A phenylalanine in a target loop, contacted by two binder helices at once, is the most distinctive residue of this site. The target is a TetR/AcrR family transcriptional regulator from an unclassified Butyrivibrio, and the binder is an 82-residue, three-helix minibinder. All structures and binding outcomes here are computed, not measured.

Target sequence: MPPKPRFTRKEMVDAGLELVRQKGAEALTARELADVLGCSARPIFTAFENMDELRGEVKKAAKELIASYANKAMEYDPPFKKAGMQIILFASREPNLFKMIFMSSFDKPTSFDDLFTSHTGNNKFDVVISKAYSLTAIQARYIYEHMWVYTFGISVLCALNQCNFSDAELSNLLGVEFLALLDYVRKNDVERQLDLPERVMAKNA

Starting binder: GSSIVDDFLFFAFFVLFVFGPDDPEILQKLYERFKKAFERYIEKYRKEHGPSSSSEDEEELGRLRSLFGIFEEVVRESVSSS

The predicted pose of the binder on its target:
């Protein structure tokens, strides 16, 4: 009978996740993982085709951890009360995992539209906004893109340990920004005001 | 504060911020848990307000159901387009 593997795929993924939590995504190499496990690299490449497969599984494990933040938001009464700040809280508590998921990429986007699409997968969340607040598709898209940038920027500041925010401060930052955007799109023609020079410049670079 | 519609919207935003087309299994699992939480909230709301609910209460519940249906379609499209 062949010998049993010393480590399961799950055990290797869990060790990789902890390595990223402690030292960052750049530390997740075959050598570093083998050192943490106390083995050679051979069992790793028996279990995984290559390190990119392993990194993908570690990224999935990190996203399961973020899912626990979503599950926690569902436990509030009324439900979802603190849902909007959960990604920012994740960035503060798990800066290396946040950086791995949101601040590294296979592709080099050439425009904001490509970047936004790579993160959102062309989902139709703007339709939810449009219906909830009786907005046009263009107005809702404007809010979605701006809230995405705003939330991402706050998360990056927290992941880089540049700022700390209380729950009350985060709630205010997100709520006031959303209301300001809503007021703005109702008073202005945003089709003519959503022309960002960097989006144009990125396409021409 | 925020209304339950606002809270729903920020929850949907968070989920779709994190879980793009690369995570259909996680997104589907979260959707199923969200659906259960939403249905429990609607049930609880009706028990507390009973049959004497105002037309404003019924309108808000109608809005929540409509938004839930749209979010369900967004999740389904995100899962199937990966």
């Amino acid at each position: 009978m062949p010998p049993k593997p010393r480590f399961t795929r799950k055990e290797m993924v869990d060790a990789g996740l902890e390595l990223v939590r402690q030292k960052g995504a750049e530390a997740l190499t075959a050598r570093e993982l083998a050192d943490v496990l106390g083995c050679s690299a051979r069992p790793i490449f028996t279990a995984f085709e290559n390190m990119d497969e392993l990194r993908g599984e570690v990224k999935k494990a990190a996203k399961e951890l973020i899912a626990s933040y979503a599950n926690k938001a569902m436990e509030y009464d009324p439900p979802f009360k603190k849902a909007g700040m959960q990604i920012i809280l994740f960035a503060s508590r798990e800066p290396n995992l946040f950086k791995m998921i949101f601040m590294s990429s296979f592709d080099k986007p050439t425009s904001f539209d490509d970047l936004f699409t790579s993160h959102t997968g062309n989902n139709k969340f703007d339709v939810v906004i449009s219906k909830a607040y009786s907005l046009t598709a263009i107005q809702a898209r404007y809010i979605y893109e701006h809230m995405w940038v705003y939330t991402f920027g706050i998360s990056v500041l927290c992941a880089l340990n540049q700022c700390n925010f209380s729950d009350a401060e985060l709630s205010n930052l997100l709520g006031v920004e959303f209301l300001a955007l809503l007021d703005y799109v109702r008073k202005n023609d945003v089709e003519r005001q959503l022309d960002l020079p960097e989006r144009v410049m990125a396409k021409n670079a | 504060g925020s209304s339950i519609v606002d809270d729903f919207l920020f929850f949907a935003f968070f989920v779709l911020f994190v879980f793009g087309p690369d995570d259909p299994e996680i997104l589907q699992k979260l959707y199923e848990r969200f659906k259960k939480a939403f249905e429990r909230y609607i049930e609880k709301y009706r028990k507390e307000h009973g049959p004497s609910s105002s037309s404003e209460d019924e309108e808000e519940l109608g809005r929540l159901r409509s938004l839930f249906g749209i979010f369900e379609e967004v999740v389904r499209e995100s899962v199937s387009s990966s």

Every mutation is made in the binder and judged against the best version so far, the working design.

## Trial 1: Phe34Lys

Binder Phe34, in helix 2, rests against target Met74 and Phe80. When you put Phe34Lys into the binder, predicted affinity falls sharply. No reliable pose emerges, probably because a charge suits this greasy patch poorly.

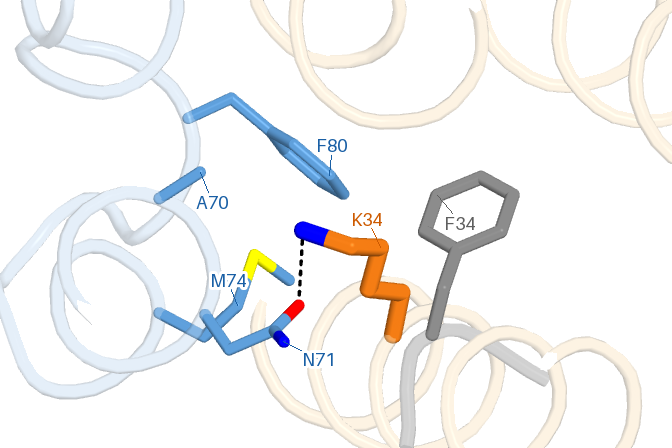
Phe34Lys, with the old side chain gray, the new one orange, and target residues including Met74 and Phe80 blue. Throughout, dashed lines are the polar contacts of just the one model drawn; some don't hold up in repeat predictions, and the text doesn't count them.

## Trial 2: Val74Ile

Binder Val74, in helix 3, touches target Lys124. Per the model, Val74Ile probably enhances recognition, and it joins the working design. Isoleucine keeps the same partner, perhaps covering the lysine's hydrocarbon stem better.

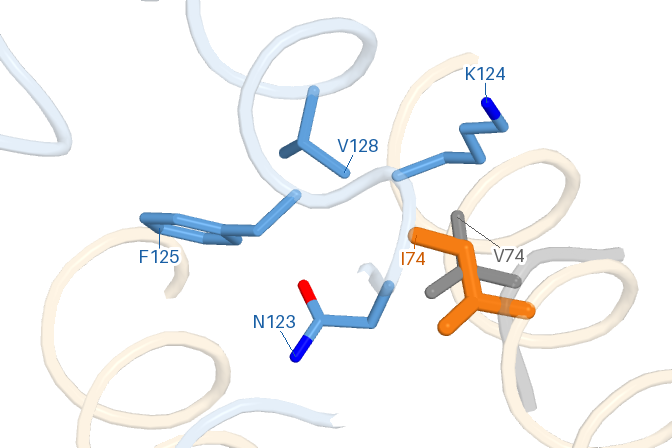
Val74Ile near target Lys124, Phe125 and Val128.

## Trial 3: Phe10Ile/Asp23Trp

Binder Phe10, in helix 1, contacts target Gly84, Met147, Leu174 and Phe178; loop residue Asp23 pairs with target Lys63. With Phe10Ile/Asp23Trp, predicted binding suffers badly. Isoleucine reaches only target Ala83 and Gly84, while tryptophan lies against Lys59, Lys60 and Lys63. Either the reduced packing or the lost salt bridge could be responsible.

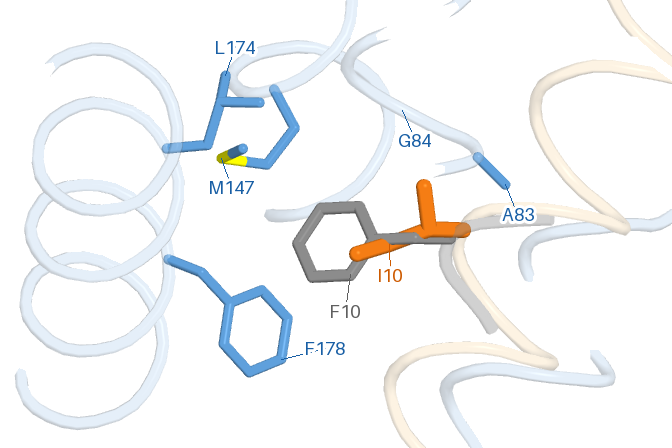
Phe10Ile among target Gly84, Met147, Leu174 and Phe178.

## Trial 4: Phe11Ile/Phe34Trp

Binder Phe11, in helix 1, touches target Ala70, Ala73 and Ala83, and shares Met74 and Phe80 with binder Phe34. The predicted outcome of Phe11Ile/Phe34Trp is a loss of binding. Tryptophan keeps both partners, but isoleucine retains only Phe80 and Ala83, suggesting an underfilled pocket, though neither mutation is tested alone.

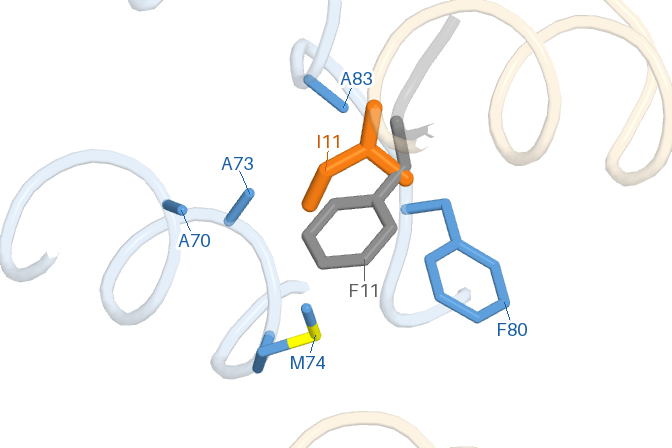
Phe11Ile beside target Ala70, Met74 and Phe80.

## Trial 5: Phe8Val/Leu30Phe

Binder Phe8 (helix 1) touches target Phe80, and Leu30 (helix 2) covers target Ala67 and Ala70. When you introduce Phe8Val/Leu30Phe, modelled affinity drops steeply. Valine still meets Phe80, and the new ring adds target Asn71 and Met74. However, binder Phe10, Phe14 and Phe17 all lose contacts, so helix 1 may be seated less well.

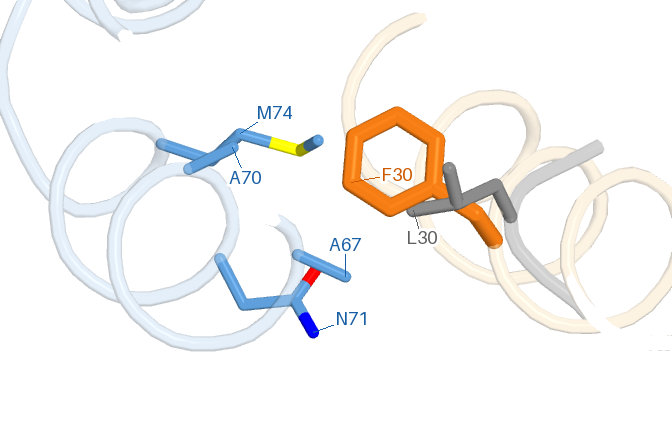
Leu30Phe against target Ala67, Ala70, Asn71 and Met74.

## Trial 6: Phe11Tyr/Arg33His

Binder Phe11 occupies the pocket beside target Phe80, while Arg33, in helix 2, hydrogen-bonds to target Asn71 and touches Met74. Per the model, Phe11Tyr/Arg33His probably impairs recognition. Tyrosine loses target Ala70 and Ala73, and histidine touches Asn71 without the hydrogen bond. A hydroxyl in a nonpolar pocket or histidine's shorter reach could explain it.

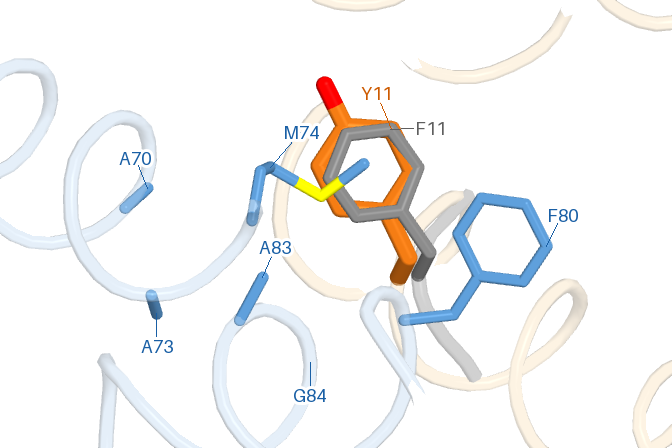
Phe11Tyr among target Ala70, Ala73, Met74 and Phe80.

## Trial 7: Leu9Met/Phe10Met

Binder Leu9, in helix 1, contacts target Phe125, Val128, Ile129, Tyr133 and Phe178, next to the pocket holding binder Phe10. With Leu9Met/Phe10Met, predicted binding is essentially unaffected, and neither mutation is kept. Met9 trades Phe178 for target Ala132, while Met10 only grazes target Gly84 and Leu174. The contacts don't explain why losing the ring costs so little.

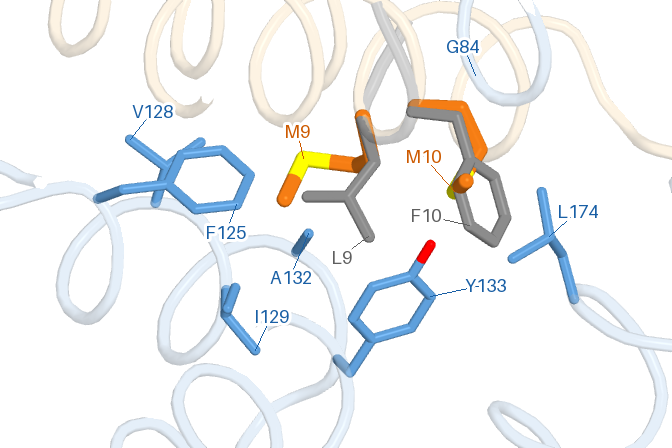
Leu9Met/Phe10Met near target Gly84, Phe125, Tyr133 and Leu174.

## Trial 8: Asp6Glu/Phe34Ala

Binder Asp6, in helix 1, hydrogen-bonds to target Tyr133, and Phe34 covers target Met74 and Phe80. The computed outcome of Asp6Glu/Phe34Ala is a gain in binding, so both carry forward. Glutamate brushes target Tyr133 and Phe178, alanine keeps Phe80, and binder Phe68 now reaches Phe80 too. The smaller residue may allow repacking, but the credit can't be divided.

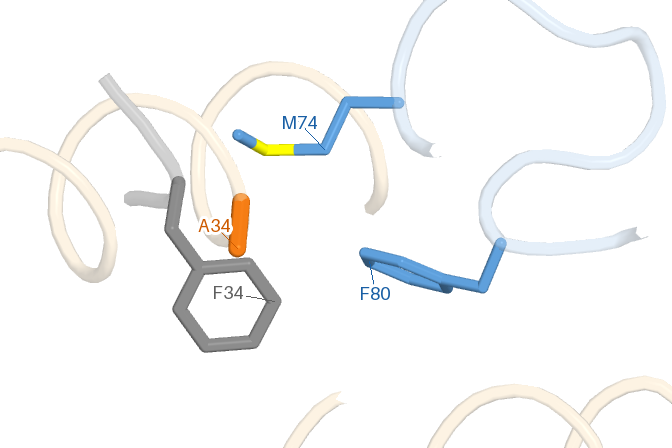
Phe34Ala beside target Met74 and Phe80.

## Trial 9: Phe11His/Phe13Arg

Binder Phe11 sits by target Met74 and Phe80, and Phe13 meets target Phe125, Tyr144, Trp148 and Thr151. When you put Phe11His/Phe13Arg into helix 1, predicted affinity plummets. There is no trustworthy pose, likely because burying polar or charged groups in these pockets is costly.

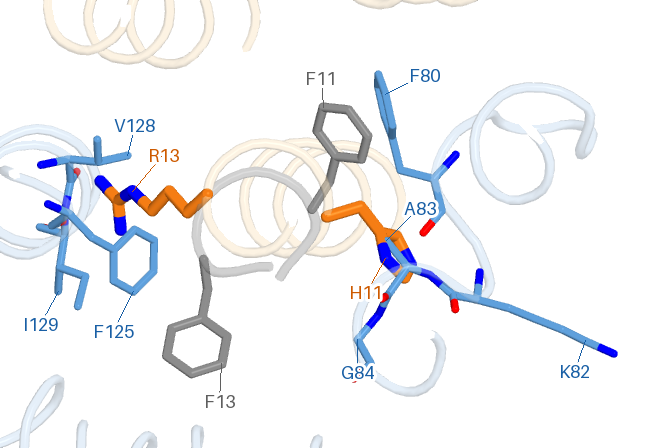
Phe11His/Phe13Arg laid onto the earlier design's pose, near target Phe80, Ala83 and Phe125.

## Trial 10: Phe17Gly/Phe68Tyr

Binder Phe17 (helix 1) contacts target Phe102, His119, Trp148 and Phe152; Phe68 (helix 3) touches target Phe80. Per the model, Phe17Gly/Phe68Tyr probably leaves recognition intact, and the working design stays. Glycine makes only glancing contacts and tyrosine none that persist. Gains elsewhere, including a backbone hydrogen bond between binder Leu16 and target Asn123, may compensate.

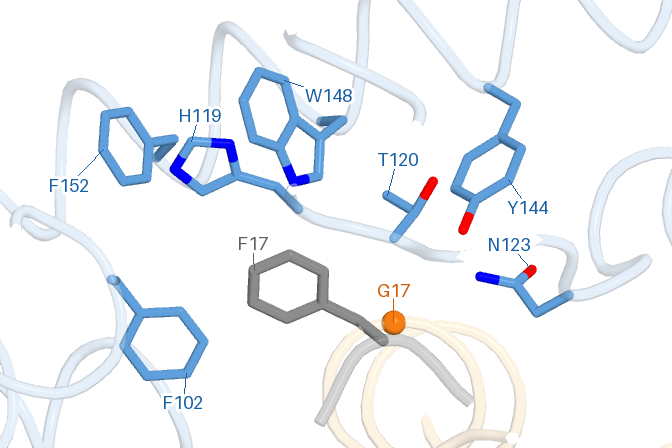
Phe17Gly among target Phe102, His119, Trp148 and Phe152.

## Trial 11: Phe14Glu/Leu16Arg

In helix 1, binder Phe14 nestles among target Ile66, Tyr69, Ala70, Gln86 and Ile87, while Leu16 touches target Asn123 and Phe125. With Phe14Glu/Leu16Arg, predicted binding suffers severely. No dependable pose remains, plausibly because both mutations replace nonpolar packing with charge.

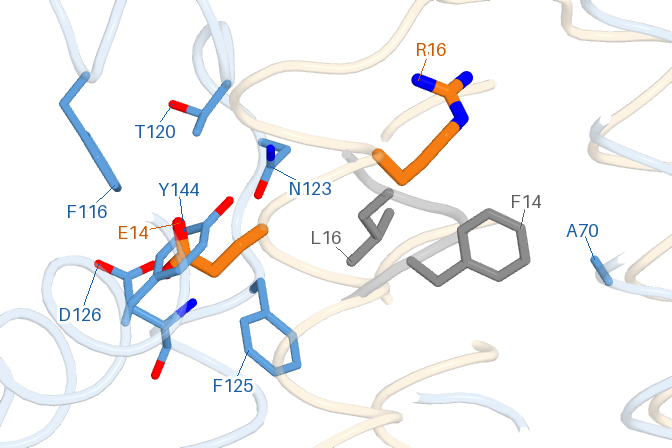
Phe14Glu/Leu16Arg laid onto the earlier design's pose, near target Ala70, Asn123 and Phe125.

## Trial 12: Ser2Glu/Glu77Pro

Binder loop residue Ser2 grazes target Lys81, and Glu77, in helix 3, forms a salt bridge with target Lys124. The predicted outcome of Ser2Glu/Glu77Pro is a loss of binding. Neither new residue holds a contact. Proline removes the charge pair and may disrupt the helix, making it the likelier cause.

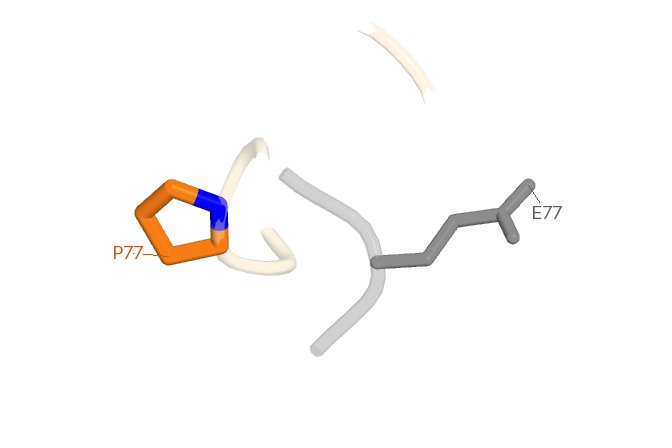
Glu77Pro, with the old binder laid onto the new pose and no target residue close enough to draw.

## Trial 13: Leu9Asn/Arg33Asn

Binder Leu9 now contacts target Phe125, Val128, Ala132 and Tyr133, while Arg33 engages target Asn71 and Met74. When you introduce Leu9Asn/Arg33Asn, expected affinity holds, and neither is adopted. Asn33 preserves arginine's interactions, and Asn9 hydrogen-bonds to Tyr133, perhaps offsetting the lost packing.

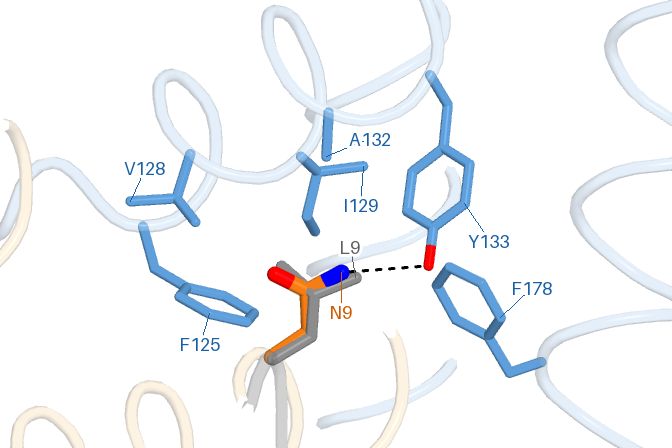
Leu9Asn near target Phe125, Val128 and Tyr133.

## Trial 14: Ala12Met/Ser78Leu

Binder Ala12 (helix 1) touches target Phe125, while Ser78 (helix 3) has no lasting target contact. Per the model, Ala12Met/Ser78Leu probably enhances recognition, and both enter the working design. Methionine spans target Phe125 and Val128, leucine skims Asn122 and Asn123, and binder Leu16 gains a backbone hydrogen bond to Asn123. Fuller coverage of this stretch by either mutation may explain the gain.

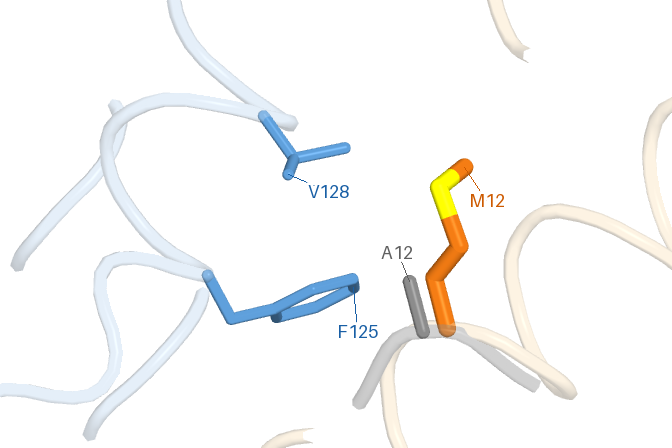
Ala12Met against target Phe125 and Val128.

## Trial 15: Pro21Gly

Binder Pro21, in the loop after helix 1, rests on target Gly121. As for Pro21Gly, predicted binding is about the same, so proline stays. Glycine lightly touches target Gly121 and Asn123, suggesting the ring contributes little.

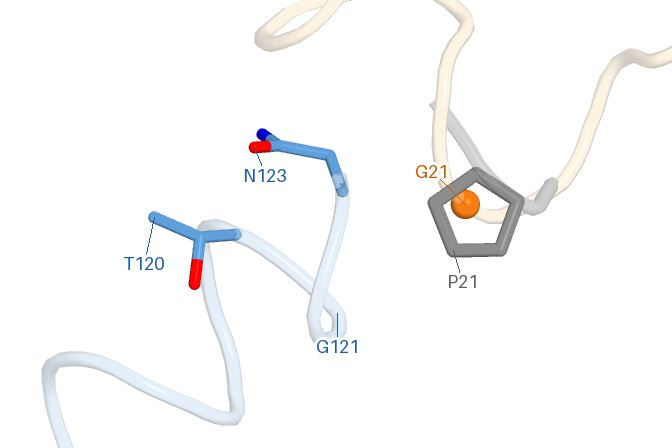
Pro21Gly near target Thr120, Gly121 and Asn123.

## Trial 16: Phe17Met

Binder Phe17 still faces the aromatic cluster around target Trp148. The modelled outcome of Phe17Met is no real change in binding, and phenylalanine remains. Methionine contacts target Ile87 and Trp148. Together with the glycine result, this suggests the ring is dispensable.

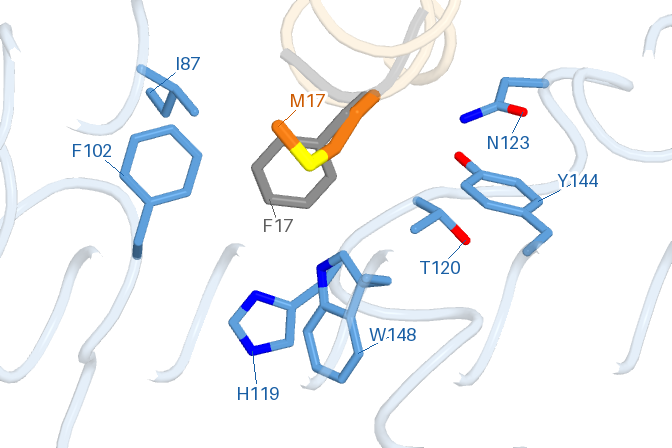
Phe17Met among target Ile87, Phe102 and Trp148.

## Trial 17: Ser66Glu

Binder Ser66, in helix 3, makes no consistent target contact. When you put in Ser66Glu, predicted affinity holds, and serine stays. Glutamate only brushes target Lys131, probably too loosely to benefit from the opposite charge.

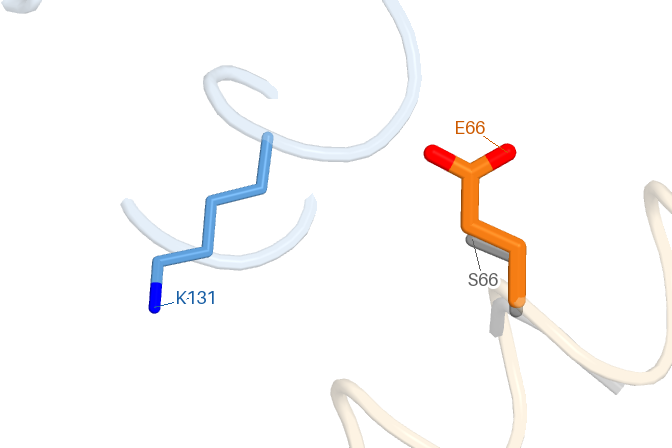
Ser66Glu near target Lys131.

## What the target wants

The best design carries Asp6Glu/Ala12Met/Phe34Ala/Val74Ile/Ser78Leu. It is predicted to bind far better than the start, with a confidently modelled interface.

Final binder: GSSIVEDFLFFMFFVLFVFGPDDPEILQKLYERAKKAFERYIEKYRKEHGPSSSSEDEEELGRLRSLFGIFEEIVRELVSSS

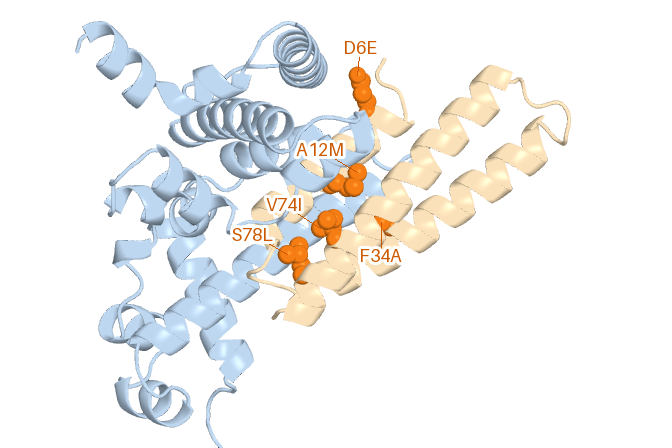
The final complex, with the target pale blue, the binder pale orange, and side chains that differ from the start as orange spheres.

The predictions favor a hydrophobic helix 1 carrying the interface, with phenylalanines at binder positions 11, 13 and 14 and leucine at 16, although the evidence comes from paired mutations. Position 10 accepts phenylalanine or, alongside Met9, methionine. They also favor isoleucine at 74, alanine at 34 together with Glu6, and methionine at 12 together with Leu78. Binder positions 17, 21 and 66 tolerate the changes tried, and 9 and 33 accept hydrogen-bonding asparagines.

The predictions argue against charge on the binder's nonpolar face, especially at 34 and probably at 13, 14 and 16. Be wary of pairing a smaller residue at 8 with a bulkier one at 30, and of proline in helix 3. It also looks safest to keep the salt bridges from binder Asp23 and Glu77 to target Lys63 and Lys124.